# Substitutions in a nanobody against a maple repeat protein

A tryptophan on a helix offers a binder a broad aromatic face and a ring NH for hydrogen bonding. The one at the heart of this site belongs to the pentacotripeptide-repeat region of a PRORP domain-containing protein from Acer. All structures and binding outcomes here come from computer models, not measurements.

Target: MTEKGLIPETNSYTSLIAGFSRIGEMKKAWKLFNEMQWRGCSPNAVTYTCVIDGFCKLQLMDIARSLVDEMNRNNITPDVVTYNTLMAWYQRLGDFEKAHNLFIEMKKSGILPDDIICRTLGLHAGENN

Starting nanobody: DVQLVESGGGLVQAGGSLRLSCAASGFTYDLSVMYWGRQAPGKGREWVSGIIVDDGIKAYASSVKGRFTISRDNAKNTLYLQMNNLKPEDTALYYCVKRELDIRTDGQKPKNYEYWGQGTQVTVSS

Predicted complex (target, then binder):
């Protein structure tokens, strides 16, 4: 706790959120995620990824997508893990258009597809796209 | 599905009070947060106060703490902001936002994660 800080630091919030997300307690993770923002602790890419991953595991894909959009609005770049998680879940659920649109978005953002992403979408890593 | 309509804004002298309302229509889900934001002319949006609907936990921006009180009437699905001791720097368009979470997988999900009202103008004269 800081000298004037009655508010937990960003890393403390992220650790709690990650813990709740890991065990599927997404109501608690989501409450902490909103609380941290309200208390002036800005979520970072790790924080967002934890919450997004938890929602994807629960198949709440519209929420996960909305949080990715929020990351971009706040100039926080989604990482490769975030894109892989979303694309794999869209593919598994049969929403191939959304998986493809994420692939395009990833490339447009300068994040090159890795071998895992290409196999997920049925693409070869060596092809020019 | 969810529509948010703000009211209660207006012109008030410094030191005065106003009570804002945000009426939400449509289905209410188990877990949601609601909050008030404001946007002063030529400035970005500022979060003012929020409430976690499920358990009533409230939070306030430091600039309004002690002067503003957020509350909610669950039966009317209405969010309130009691604003006391208003200052000219409180002048802004005040809007409400609702974030909804439904972790059930039965197809009764809200169509959108986040809903925004149009806002109500508050003007505080010096």
């Amino acid at each position: 706790m800081t000298e004037k800080g009655l508010i937990p630091e960003t890393n403390s919030y992220t650790s709690l959120i990650a813990g709740f997300s890991r065990i599927g307690e997404m109501k608690k993770a989501w409450k902490l995620f909103n609380e941290m923002q309200w208390r002036g602790c800005s979520p970072n890419a790790v924080t967002y990824t934890c919450v997004i991953d938890g929602f994807c595991k629960l198949q709440l894909m519209d929420i996960a997508r909305s949080l990715v959009d929020e990351m971009n609005r706040n100039n926080i770049t989604p990482d490769v893990v975030t894109y892989n998680t979303l694309m794999a879940w869209y593919q598994r659920l049969g929403d191939f258009e959304k998986a493809h649109n994420l692939f395009i978005e990833m490339k447009k953002s300068g994040i090159l597809p890795d071998d895992i992403i290409c196999r997920t979408l049925g693409l070869h890593a060596g092809e020019n796209n | 599905d969810v529509q948010l309509v703000e009211s209660g804004g207006g012109l008030v002298q410094a030191g005065g009070s106003l009570r804002l309302s945000c009426a939400a229509s449509g289905f209410t889900y188990d877990l949601s947060v609601m909050y008030w934001g404001r946007q002063a002319p030529g400035k970005g949006r500022e979060w003012v106060s929020g409430i976690i609907v499920d358990d009533g936990i409230k939070a306030y921006a430091s600039s309004v703490k002690g002067r503003f009180t957020i509350s909610r009437d669950n039966a009317k699905n209405t969010l309130y902001l009691q604003m006391n001791n208003l200052k000219p720097e409180d002048t802004a368009l005040y809007y409400c936002v609702k974030r909804e979470l439904d972790i059930r997988t039965d197809g009764q999900k809200p169509k959108n994660y986040e809903y925004w009202g149009q806002g109500t103008q508050v003007t505080v004269s010096s």

Numbering is sequential along each chain, not an antibody scheme. That tryptophan is the target's W30, and a second, W38, lies further along the helix. Substitutions are always in the binder, and each variant is built on and compared with the best design so far.

## S32Y and L101K

The binder's S32 grazes target W30, while L101 in CDR3 rests against W30, F55 and I63. Do S32Y and L101K tend to improve or spoil binding?

They tend to spoil it in the prediction, and no reliable pose emerges. A charge among hydrophobic residues is a plausible cause, though the bulky tyrosine may contribute.

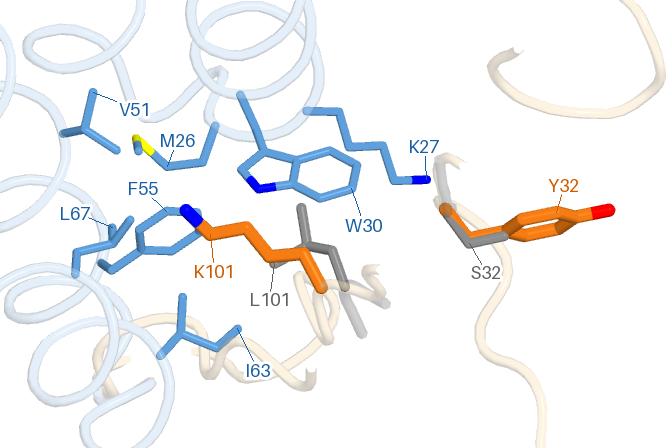
L101K and S32Y overlaid on the earlier pose near target W30, F55 and I63, with old side chains gray, new ones orange and target residues blue. These views use one predicted model apiece and draw its polar contacts as dashes; the description keeps to bonds found in a majority of the models.

## G50F, D102Y and T105I

Binder G50 in CDR2 skims target W38, D102 skims L60, and T105 has no lasting contact. Are G50F, D102Y and T105I likely to hurt the interaction?

Yes, weaker binding is predicted. The variant cannot be placed with confidence, so crowding by the new rings is only a guess.

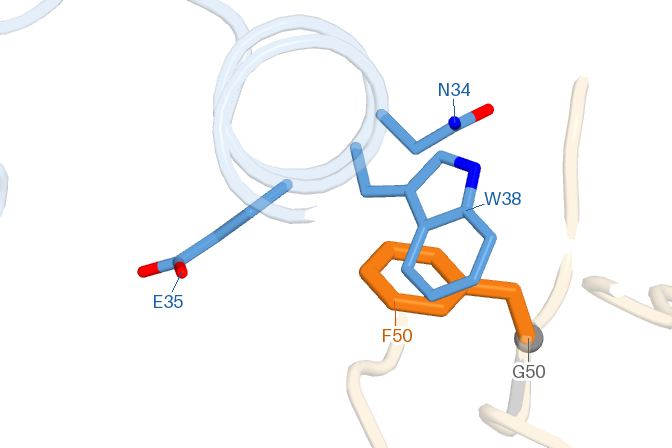
G50F overlaid on the earlier pose near target N34, E35 and W38.

## S32G, V33H and I103Q

Beside the binder's S32, V33 in CDR1 meets target W30, N34 and W38, while I103 leans on K27 and L60. Are S32G, V33H and I103Q worth making?

Probably not; binding is predicted to fall, and the pose is uncertain. Making two hydrophobic contacts more polar may be the cost.

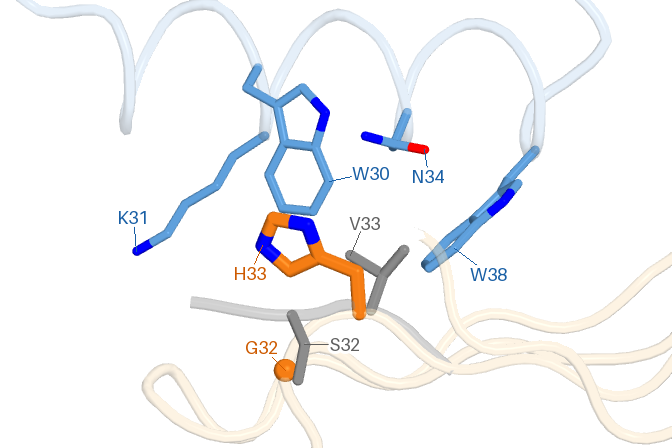
V33H and S32G overlaid on the earlier pose near target W30, N34 and W38.

## Y35D, G50E and D102H

Binder Y35 and G50 brush target W38, and D102 brushes L60. Do Y35D, G50E and D102H strengthen or weaken the complex?

They are predicted to weaken it, leaving no dependable pose. Two added acids could repel each other or the target's E35, but none of the substitutions is tested alone.

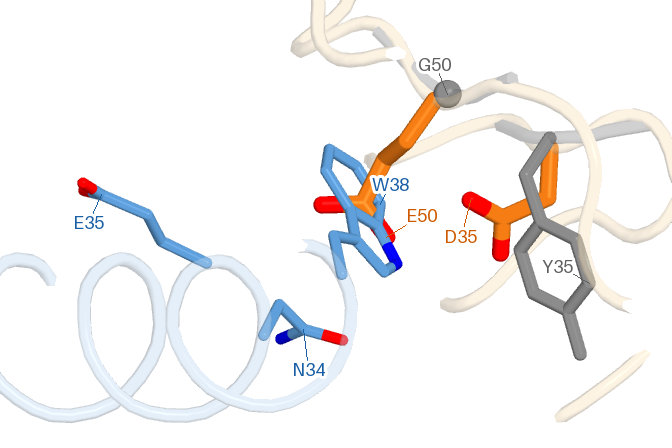
G50E and Y35D overlaid on the earlier pose near target E35 and W38.

## S32E, I51S and Y113K

Binder S32 and I51 lightly touch target W30 and W38, respectively. Y113 hydrogen-bonds to W30 and lies against it, I63, S66 and L67. Would S32E, I51S and Y113K improve or spoil binding?

They are expected to spoil it. No trustworthy pose is found, but exchanging a ring for a charge on this mostly nonpolar surface is a likely liability.

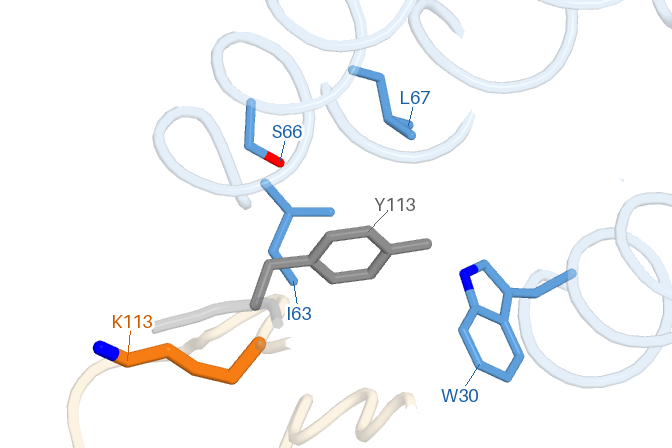
Y113K near target W30, I63, S66 and L67.

## V33R and L101Y

Binder V33 spans the target's two tryptophans, and L101 sits against W30, F55 and I63. Are V33R and L101Y likely to hurt?

Yes, the prediction is poorer and the placement unresolved. Either larger side chain may overfill its space.

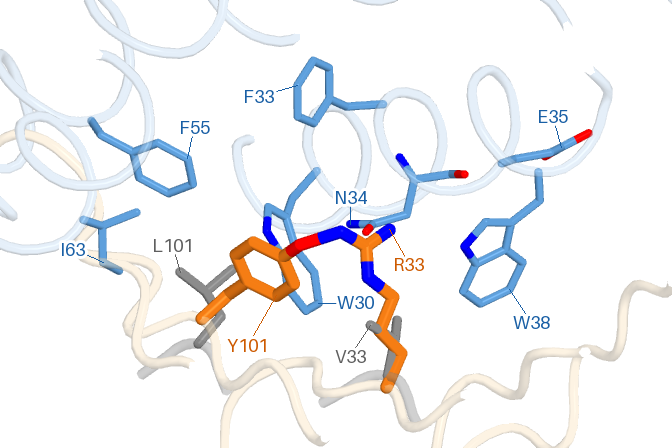
V33R and L101Y overlaid on the earlier pose near target W30, W38 and F55.

## N112I

The binder's N112, in CDR3, makes no consistent contact with the target. Is N112I worth making?

Probably, yes: a gain in binding is predicted. I112 settles against target W30, I63 and L67, although binder L31 loses touch with W30. Covering this hydrophobic patch likely explains the gain, and N112I is carried forward.

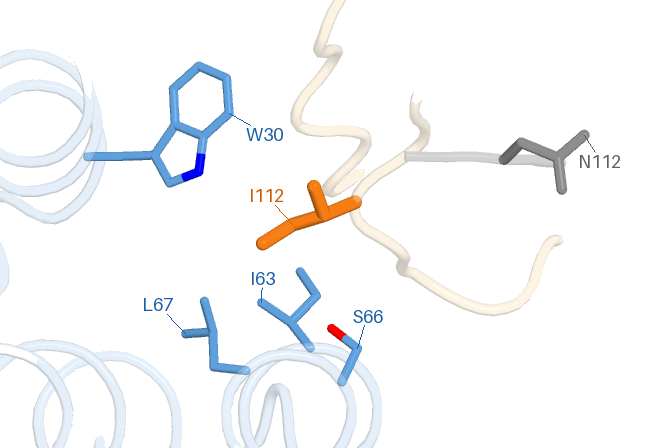
N112I near target W30, I63 and L67, with the old binder overlaid on the new pose.

## I52G and P110F

Binder I52 rests on target K31 and W38, and P110 on L60 and I63. Do I52G and P110F strengthen or weaken the complex?

They weaken it greatly in the model, which finds no convincing pose. Glycine removes a contacting side chain and phenylalanine adds bulk to CDR3; either could be responsible.

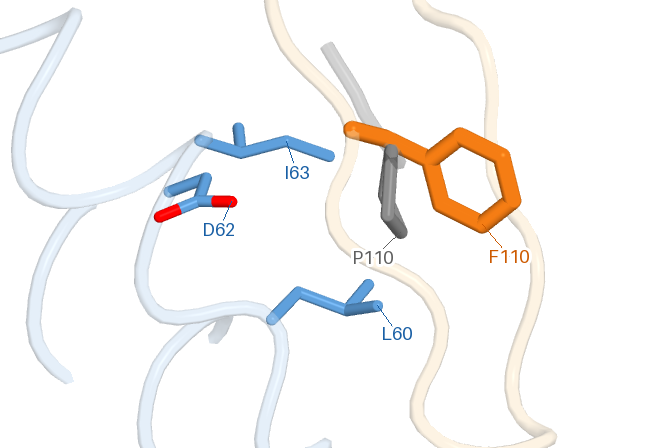
P110F near target L60, D62 and I63.

## P110S and K111A

Next to the binder's P110, with its contacts to target L60 and I63, K111 only grazes I63. Do P110S and K111A tend to improve or spoil binding?

They improve predicted binding by a wide margin. S110 keeps only the I63 contact and A111 still just grazes it, but binder L31 regains W30 and L101 reaches K27. Perhaps the loop seats better without the rigid proline or the long lysine. Both substitutions are kept.

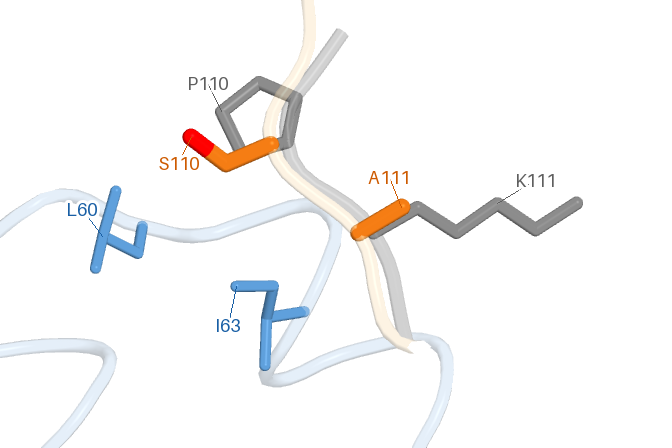
P110S and K111A near target L60 and I63.

## L101I

Binder L101 now contacts target K27, W30 and F55. Is L101I likely to hurt the interaction?

Yes, a large loss is predicted. I101 keeps W30 and F55 and trades K27 for I63. Elsewhere, binder L31 loses target K31, V33 loses W30, and I103 loses K27. The two side chains are isomers, so shape seems to matter: branching nearer the backbone may unsettle the neighbors.

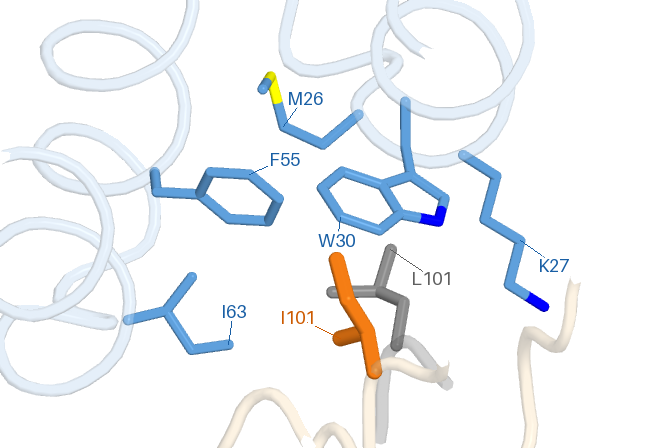
L101I near target K27, W30, F55 and I63.

## L101F and D102Q

Beside that same leucine, binder D102 skims target I63. Are L101F and D102Q worth making?

Probably not; predicted binding drops sharply. F101 holds W30 and F55 but not K27, and Q102 still skims I63. Binder L31 gains a backbone hydrogen bond to W30, yet V33 again loses W30 and I103 loses K27. The ring may fit poorly, though D102Q could share the blame.

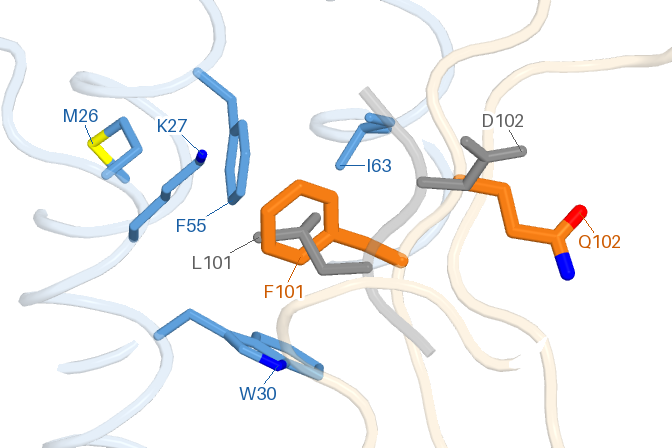
L101F and D102Q near target W30, F55 and I63.

## L31F, G50D and I52N

Binder L31 in CDR1 touches target K27, W30 and K31. G50 hardly meets W38, while I52 rests on K31 and W38. Do L31F, G50D and I52N strengthen or weaken the complex?

They are predicted to strengthen it, and the pose shifts. F31 lies against target M26, K27, W30 and F55, with a backbone hydrogen bond to W30. D50 sits against W38, hydrogen-bonds to it and forms a salt bridge with R39, despite the like charge of nearby E35. N52 keeps only K31.

Binder V33 trades W30 for K31, W47 reaches R39 and L101 regains I63, while D54 and D55 lose their salt bridges to K31. The new aromatic and polar contacts plausibly outweigh the losses. All three substitutions go forward, with credit undivided.

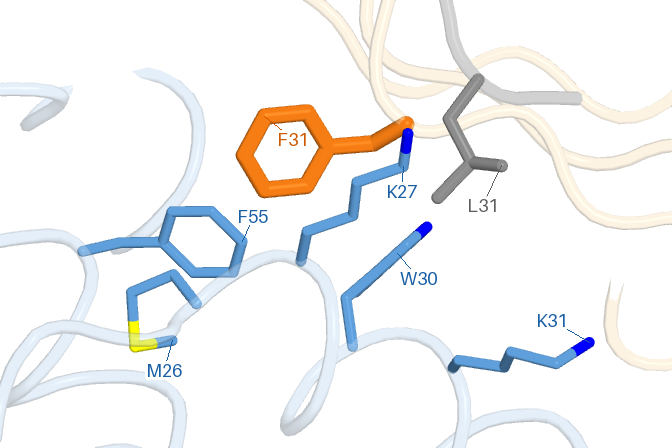
L31F near target M26, K27, W30 and F55.

## D50Y, Q108Y and S110T

Binder D50 engages target W38 and R39, and Q108 brushes D62. S110 touches I63 and makes a backbone hydrogen bond to D62. Would D50Y, Q108Y and S110T improve or spoil binding?

They are expected to spoil it severely, with no credible pose. Tyrosine cannot supply the salt bridge to R39, which may be part of the reason.

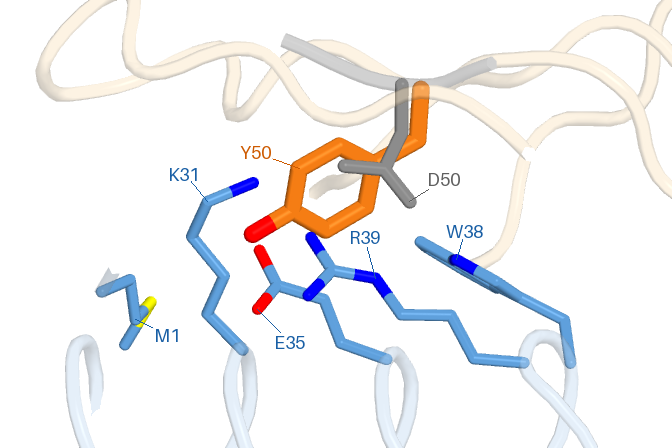
D50Y overlaid on the earlier pose near target E35, W38 and R39.

## I103Y

Binder I103 now rests only on target L60. Is I103Y likely to hurt?

Yes, binding is predicted to decline. Y103 touches the same leucine and gains no partner, so the contacts do not explain the loss.

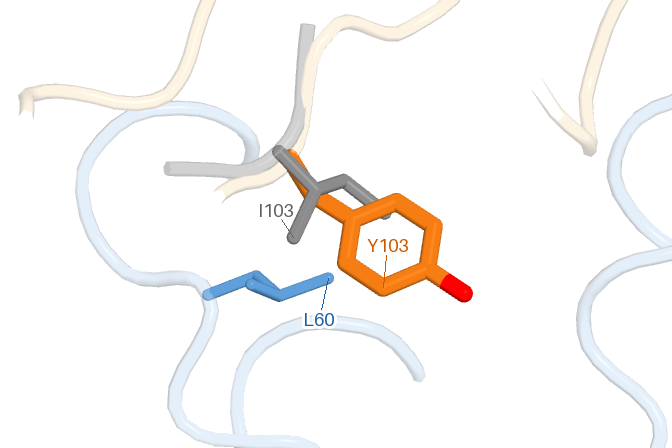
I103Y beside target L60.

## Y35T, I57V and S110T

Binder Y35 lies against target W38, I57 has no stable contact, and S110 meets D62 and I63. Are Y35T, I57V and S110T worth making?

Probably not; weaker binding is expected. T35 keeps W38, V57 stays clear of the target, and T110 keeps I63 but drops the hydrogen bond to D62. Binder R99 gains packing against N34, while D50 loses its hold on W38 and K109 leaves D62. Loosening at both ends of the site may explain the decline.

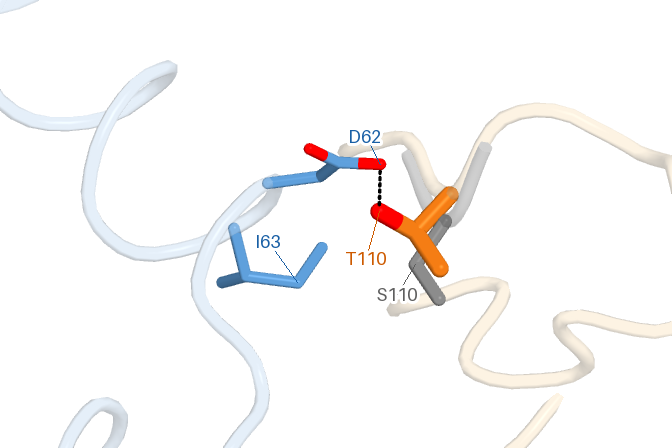
S110T near target D62 and I63.

## The final design

The best design overall carries L31F, G50D, I52N, P110S, K111A and N112I. It is predicted to bind far better than the start, with a confidently modeled interface.

Final nanobody: DVQLVESGGGLVQAGGSLRLSCAASGFTYDFSVMYWGRQAPGKGREWVSDINVDDGIKAYASSVKGRFTISRDNAKNTLYLQMNNLKPEDTALYYCVKRELDIRTDGQKSAIYEYWGQGTQVTVSS

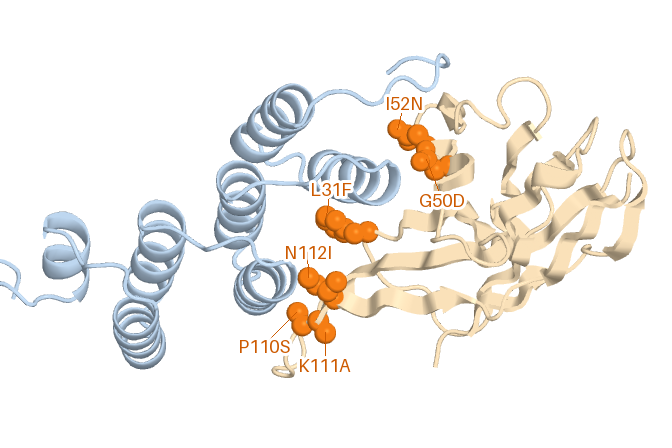
The final complex, with the target pale blue, the binder pale orange and changed side chains as orange spheres.

## What does this target want from a binder?

The predictions favor hydrophobic cover for target W30 and its neighbors: phenylalanine at binder position 31, leucine at 101 and isoleucine at 112. Isoleucine also does better than tyrosine at 103, against L60.

Around target W38, the favored design uses binder V33, Y35 and framework W47, with aspartate at 50 pairing with R39, although that aspartate is never tested alone. Binder N52 meets target K31, and R99 bonds to N34 and E70. In CDR3, the small S110 and A111 are favored as a pair, with K109 and S110 meeting target D62.

The models argue most clearly against replacing the binder's L101, even with isoleucine. Less certainly, since these come with other substitutions, they disfavor lysine at 113, larger polar residues at 33, aromatic rings at 50, and phenylalanine or threonine at 110.